Designing a nanobody against ribosomal protein uL29

How can one binder satisfy a surface that is both greasy and highly charged? This site on the large ribosomal subunit protein uL29 mixes leucines and isoleucines with arginines, lysine and glutamates, spread over helices and a short tail. A partner has to cover hydrocarbon without leaving nearby charges cut off from water and unpaired. All structures and binding outcomes here are computed predictions, not measurements.

Target sequence: MKPDEIRKMTKEERLRRLNELRLELIKLRMQARVGTLTNTARIRNIKRDIARILTIMREEELGISRK

Starting nanobody sequence: QVQLQESGGGLVAAGGSLRLSCAASGNNIIILVAGWYRQAPGKERELVASINRDGDTRYADSVKGRFTISRDNAKNTVYLAMASLKPEDTAVYYCAAFIPNLDDDDDPFGLDKLYWGQGTQVTVSS

Modelled complex:
Amino acid sequence: MKPDEIRKMTKEERLRRLNELRLELIKLRMQARVGTLTNTARIRNIKRDIARILTIMREEELGISRK
Amino acid sequence: QVQLQESGGGLVAAGGSLRLSCAASGNNIIILVAGWYRQAPGKERELVASINRDGDTRYADSVKGRFTISRDNAKNTVYLAMASLKPEDTAVYYCAAFIPNLDDDDDPFGLDKLYWGQGTQVTVSS
């Protein structure tokens, strides 16, 4: 998910996406612990997307210019 | 356990300079956005300066041109260079940082947290 796409999202859309990603991450970590996970790259991609969404939200909260 | 530690405060004459440091300690620290806040006696805590991961910044109008926020990602440290200090800059200065908690399965609701330092006193004598 690209930063520009996230910047166009509303706060409600960002929070909904964060919750979906968080729930999927929990599920995938459980699968990894019990040895049934097949797509390990998905965990890394989810973490990256969560970090991007959080960064953009916190930049806006603190009034930092986007670029 | 993530901790923020400020240093570099003290007593300085008007027109002087100080440099504050804020070091984040813990495992796998990534600072998403950081800021310096200050609180003078009898006043509300106010944001003085903030910085994101790319080095983009924002300053309160009262400190523009005098204060510079910067960060060293390799050291997980945020700095506030203060110049041309005035008596009205006298306050306790707090470092704050948003740091992700992506590896803690025991806290599934907290994806990041705002951490605060204990504060460092800056006193500018007239």

Residues are numbered sequentially along each chain, not by an antibody scheme. The nanobody's CDR1 and CDR3 loops lie against the helices, while CDR2 sits near the tail. Every replacement is made in the nanobody and judged against the working design, the best version so far.

What follows from Ser50Asn/Asp56Asn in CDR2? Ser50 hydrogen-bonds to the backbone of target Leu62 and rests against that residue and Ile64, while Asp56 only grazes the tail. The modelled interaction gets weaker, and no reliable bound arrangement emerges. Asparagine may be too long for the serine's niche, but either replacement could be responsible.

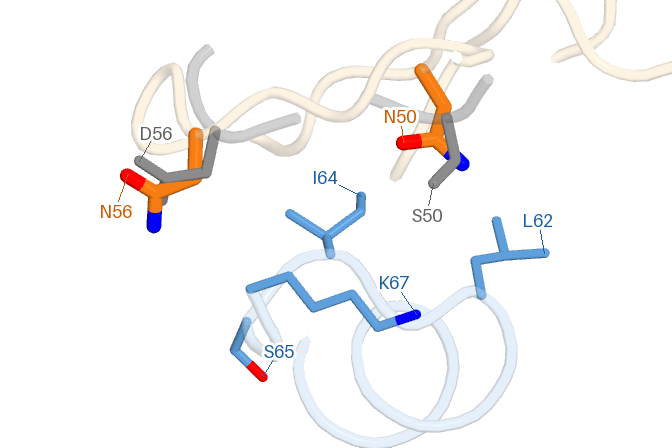
Ser50Asn/Asp56Asn near target Leu62, Ile64, Ser65 and Lys67, with old side chains gray, new ones orange and target residues blue. Throughout, dashed lines are the polar contacts of just the one model drawn; only those that persist from model to model count as bonds in the text.

How does Phe109Ile fare in CDR3, where the phenylalanine has a backbone hydrogen bond with target Arg22? Predicted binding is weaker, and the nanobody's placement becomes uncertain. A backbone bond needs no ring, so the cost may lie in how a branched side chain shapes the loop.

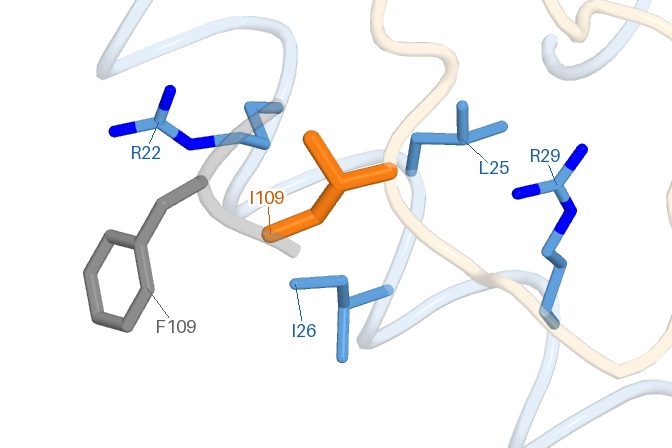
Phe109Ile overlaid on the earlier pose, with target Arg22, Leu25, Ile26 and Arg29.

What does Val33Ile do in CDR1, where valine nestles against target Arg58, Glu59 and Leu62? It is predicted to impair binding. No dependable contacts can be assigned, though the space may be too tight for an extra carbon.

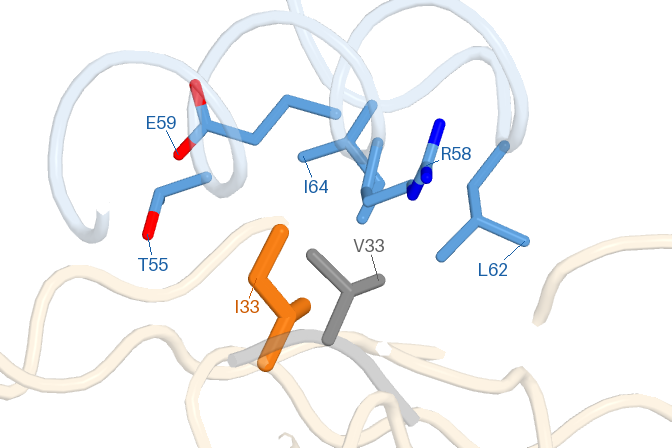
Val33Ile beside target Thr55, Arg58, Glu59, Leu62 and Ile64.

What about Ala34Met next door, where alanine scarcely reaches target Leu62? The modelled interaction weakens, leaving no well-defined complex. The longer side chain might disturb the nanobody's own packing, but the contacts offer no explanation.

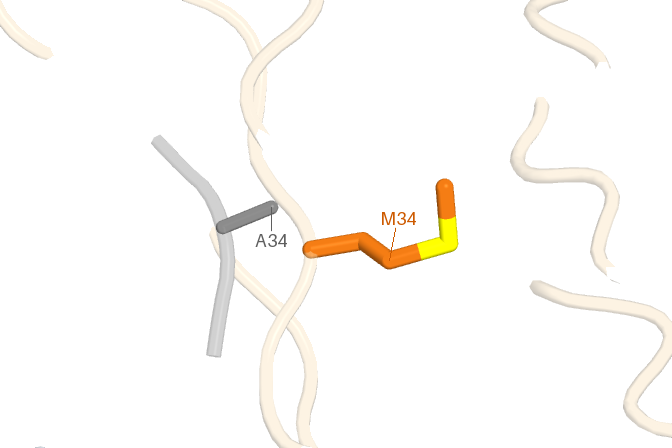
Ala34Met, with no target residue close enough to be drawn.

How does the interface respond to Asp112Tyr? This CDR3 aspartate lies against target Leu54 and forms a salt bridge with target Arg58. Predicted binding is weaker, and the tyrosine cannot be placed with confidence. Trading a compact counter-charge for a bulky neutral ring is a likely cause.

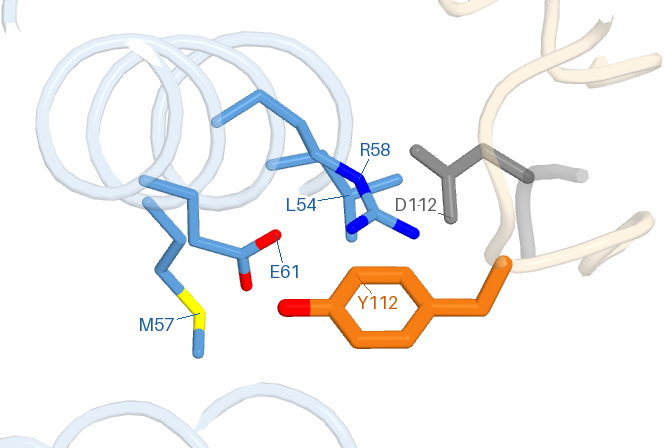
Asp112Tyr with target Leu54, Met57, Arg58 and Glu61.

What comes of Asn52Arg in CDR2, where asparagine touches target Glu59 and Ile64 and hydrogen-bonds to the glutamate? The replacement is predicted to impair binding, with no clear docking arrangement. Arginine could in principle pair with the glutamate, but it may simply be too large here.

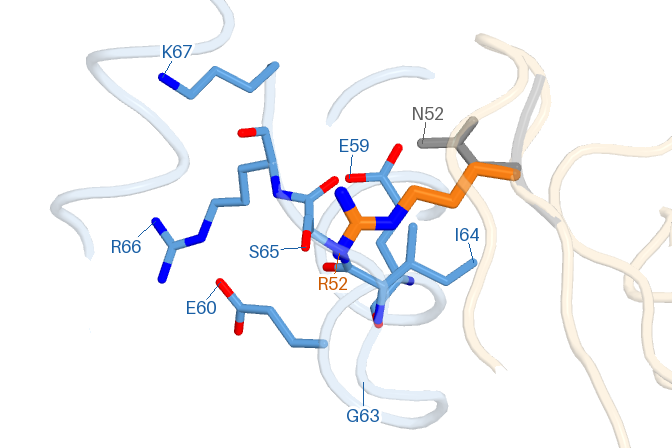
Asn52Arg overlaid on the earlier pose, near target Glu59, Ile64 and Arg66.

What happens with Pro108Lys? This CDR3 proline leans on target Ile26 and has a backbone hydrogen bond with target Arg22. The modelled interaction gets weaker and its geometry is unresolved. Lysine probably loosens the loop, and it also brings positive charge toward an arginine.

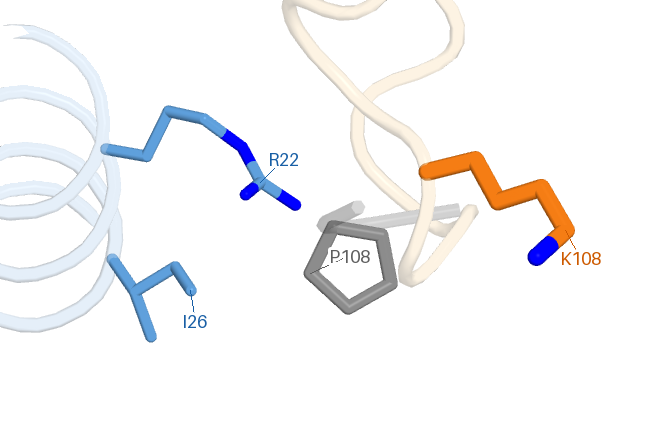
Pro108Lys beside target Arg22 and Ile26.

Does Asp103Asn matter in CDR3, where the aspartate forms salt bridges with target Arg29 and Lys47? Predicted binding is weaker, without a trustworthy bound structure. Because asparagine keeps nearly the same shape, the missing negative charge is the likeliest reason.

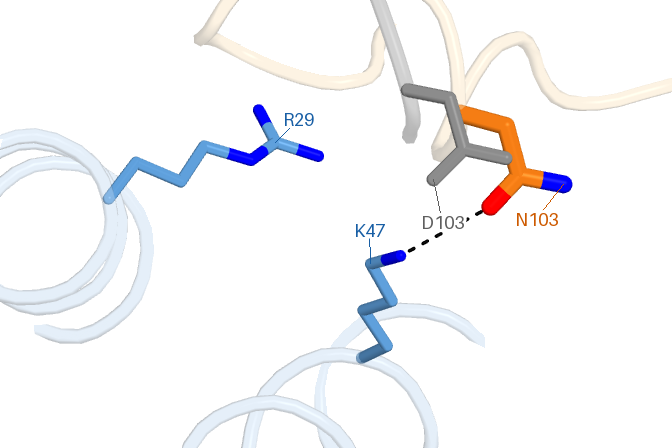
Asp103Asn with target Arg29 and Lys47.

How does Phe109Gln behave at the position with the backbone bond to target Arg22? It is predicted to impair binding, and its contacts remain uncertain. Neither this polar side chain nor the nonpolar isoleucine substitutes for phenylalanine, which suggests that the ring's shape matters.

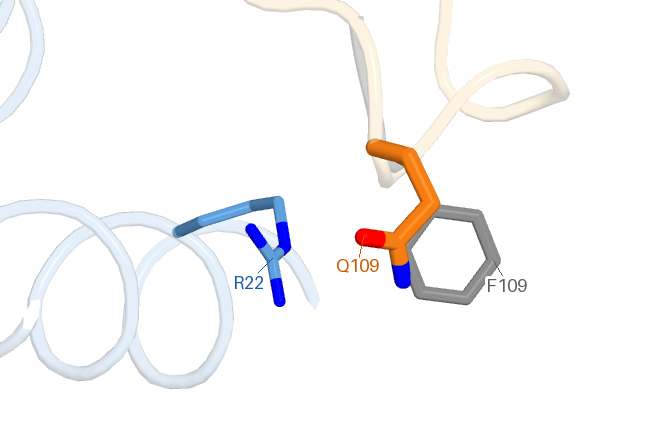
Phe109Gln beside target Arg22.

What is the effect of Arg58Gly, where the nanobody's CDR2 arginine rests on target Gly63? The modelled interaction gets stronger, and this variant replaces the starting sequence as the working design. Glycine only brushes target Gly63 and Ile64, so the gain may come from removing bulk or positive charge beside the tail.

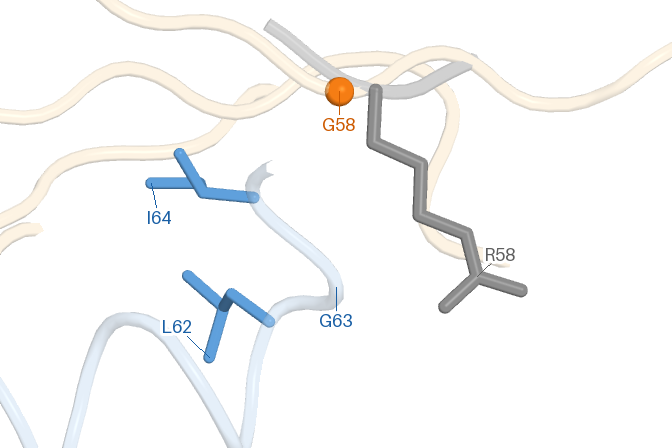
Arg58Gly near target Leu62, Gly63 and Ile64.

What does Ser50Thr/Leu111Met bring? Ser50 bonds to the backbone of target Leu62, and Leu111 in CDR3 sits among target Leu18, Arg22, Ile50 and Leu54. Predicted binding is much weaker, with no convincing complex. Both replacements are chemically mild, which suggests that at least one position needs a precise fit, but the trial cannot say which.

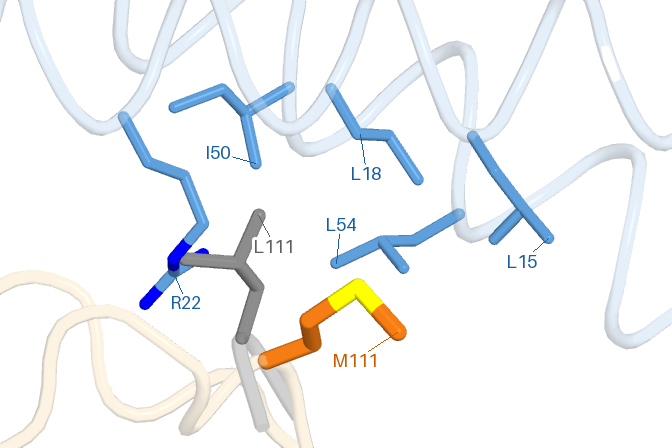
Leu111Met with target Leu15, Leu18, Arg22, Ile50 and Leu54.

How does Val33Asp fare, at the valine lying against target Arg58, Glu59 and Leu62? The modelled interaction becomes far weaker and loses any settled arrangement. The acid may be partly buried and repelled by the glutamate. Taken with the isoleucine result, this points to a need for a small nonpolar side chain.

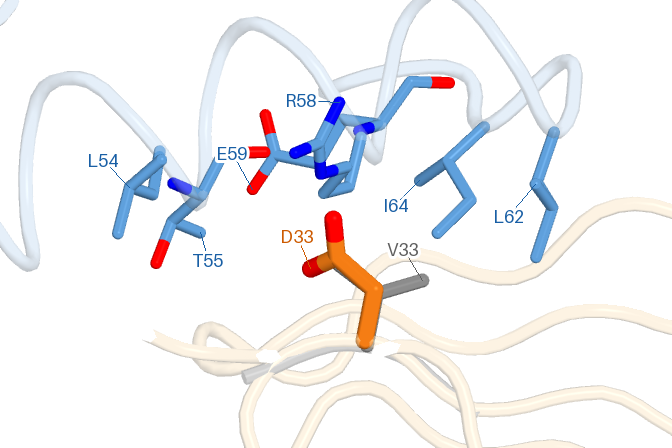
Val33Asp overlaid on the earlier pose, near target Thr55, Arg58, Glu59 and Leu62.

What follows from Gly58Asp, where glycine makes only glancing contact with target Gly63 and Ile64? It is predicted to impair binding severely, and no reliable placement is found. Since both arginine and aspartate trail glycine, small size or backbone freedom probably matters more than the sign of the charge.

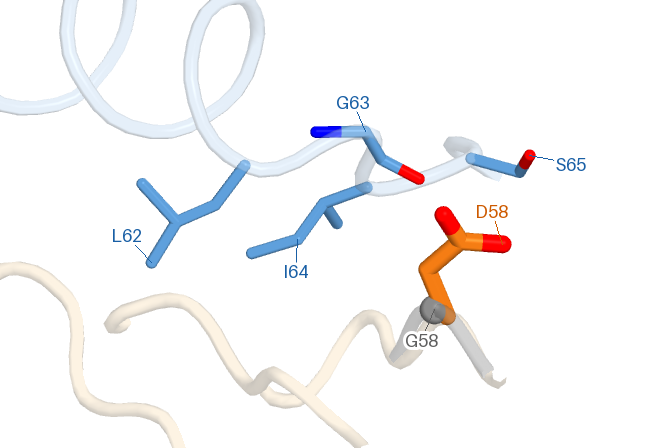
Gly58Asp overlaid on the earlier pose, with target Leu62, Gly63, Ile64 and Ser65.

What does Leu111Ile change, given that leucine touches target Leu18, Arg22, Ile50 and Leu54? Predicted binding is weaker. Of those partners, isoleucine keeps only Leu54. Contacts also move elsewhere: nanobody Val33 trades target Glu59 and Leu62 for Thr55, and target Leu54 meets nanobody Phe98 instead of Leu32. Branching nearer the backbone seems to shorten the side chain's reach and shift the whole fit.

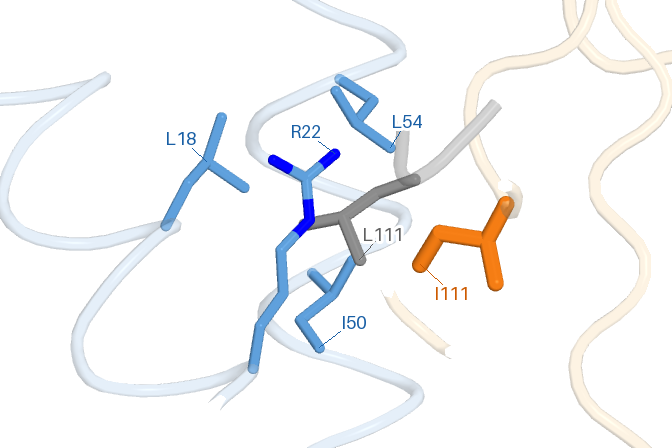
Leu111Ile among target Leu18, Arg22, Ile50 and Leu54.

What about Asp103Tyr, where the working design's aspartate pairs with target Arg29? The modelled interaction weakens. Tyrosine lies against target Lys47, but the salt bridge is gone. As with asparagine, a neutral residue appears to serve this basic patch less well.

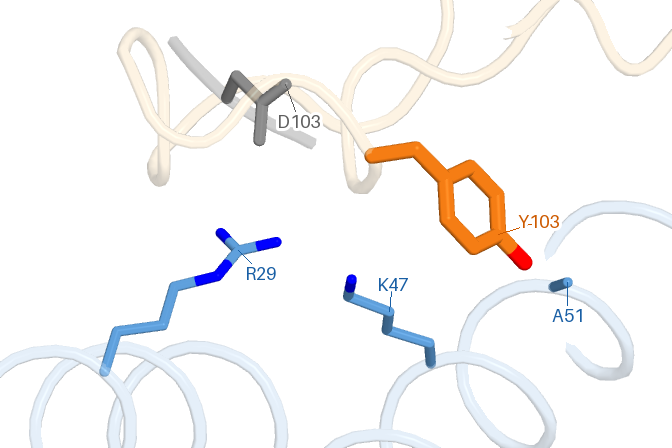
Asp103Tyr with target Arg29, Lys47 and Ala51, the earlier nanobody overlaid on the new pose.

How does Asp54Gln/Phe98Tyr turn out? Asp54 in CDR2 forms a salt bridge with target Arg66, and Phe98 in CDR3 presses against target Arg58 and Leu62. The pair is predicted to improve binding, and both replacements enter the working design. Glutamine hardly contacts target Arg66, while tyrosine stays against target Arg58 and adds a hydrogen bond to target Glu61. That bond is a plausible source of the gain, although neither replacement is tested alone.

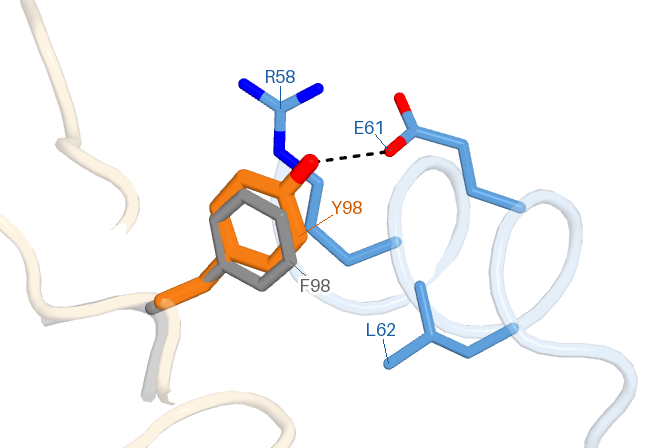
Phe98Tyr with target Arg58, Glu61 and Leu62.

What happens with Leu102Trp in CDR3? The leucine touches target Lys47 and Ile50 and has a backbone hydrogen bond with target Arg29. Predicted binding is stronger, so the replacement is kept. Tryptophan preserves those contacts and also reaches target Leu25 and Ala51, probably filling more of the space between the helices. Elsewhere, nanobody Val33 gains target Thr55, and nanobody Leu111 loses target Leu54.

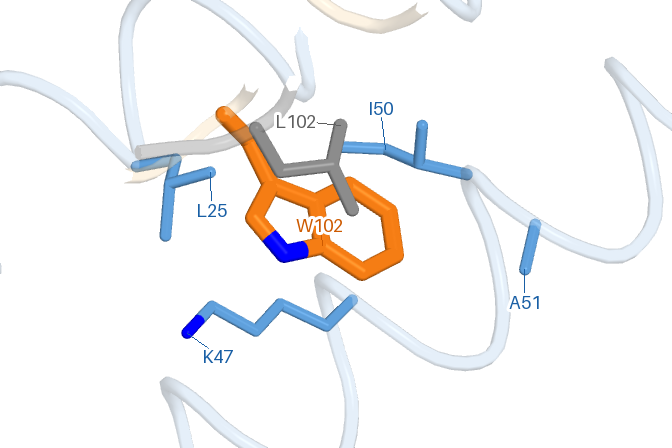
Leu102Trp among target Leu25, Lys47, Ile50 and Ala51.

What comes of Asn52Gly, at the asparagine that hydrogen-bonds to target Glu59 and touches target Ile64? The modelled interaction gets stronger, and glycine is carried forward. It only skims those residues, so its own contacts do not explain the gain. Extra room or flexibility may let CDR2 settle against the target, which would also fit the result with bulky arginine.

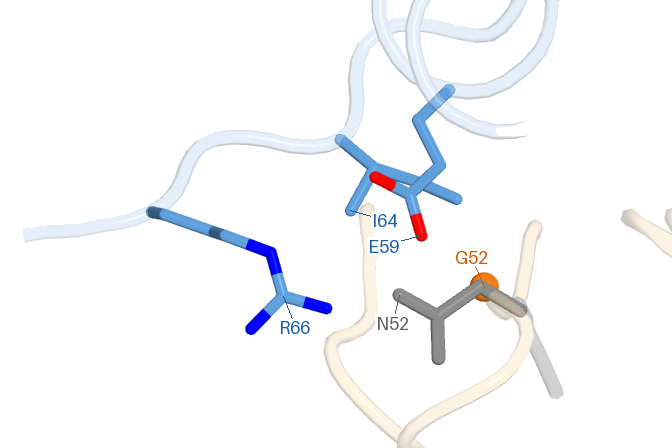
Asn52Gly near target Glu59, Ile64 and Arg66.

The best design overall carries Asn52Gly/Asp54Gln/Arg58Gly/Phe98Tyr/Leu102Trp. Its predicted binding is far stronger than that of the starting nanobody, and its interface is modelled with confidence.

Final sequence: QVQLQESGGGLVAAGGSLRLSCAASGNNIIILVAGWYRQAPGKERELVASIGRQGDTGYADSVKGRFTISRDNAKNTVYLAMASLKPEDTAVYYCAAYIPNWDDDDDPFGLDKLYWGQGTQVTVSS

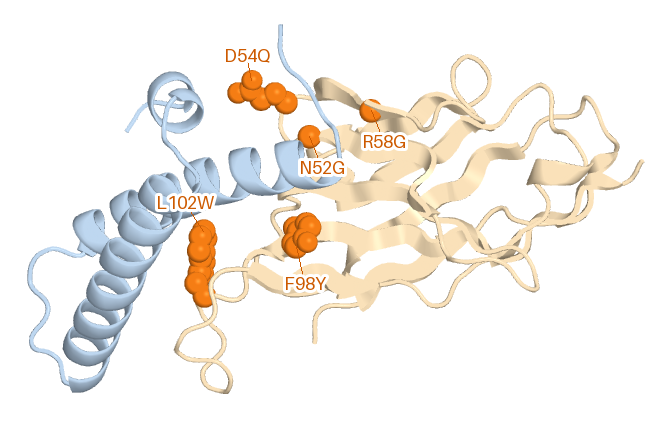
The final complex, with the target pale blue, the nanobody pale orange and side chains that differ from the start as orange spheres.

For this target, the predictions favor a CDR3 that covers the helices with well-fitted hydrophobic side chains: tryptophan at 102, phenylalanine at 109 and leucine at 111, with proline retained at 108. Around these they favor acids facing the target's positive charges. Asp103 pairs with target Arg29 and Lys47, and Asp112 with target Arg58. Asp105, which is never varied, pairs with target Arg29 and Arg33. Nanobody Tyr98 supplies a hydrogen bond to target Glu61, though its benefit is seen only together with Gln54.

Toward the target's tail, the predictions favor small nanobody residues: valine at 33, alanine at 34, glycine at 52 and 58, and probably serine at 50 for its bond to the backbone of target Leu62. They argue against adding bulk or charge at those positions, neutralizing the acids at 103 and 112, or assuming that valine, leucine and isoleucine are interchangeable.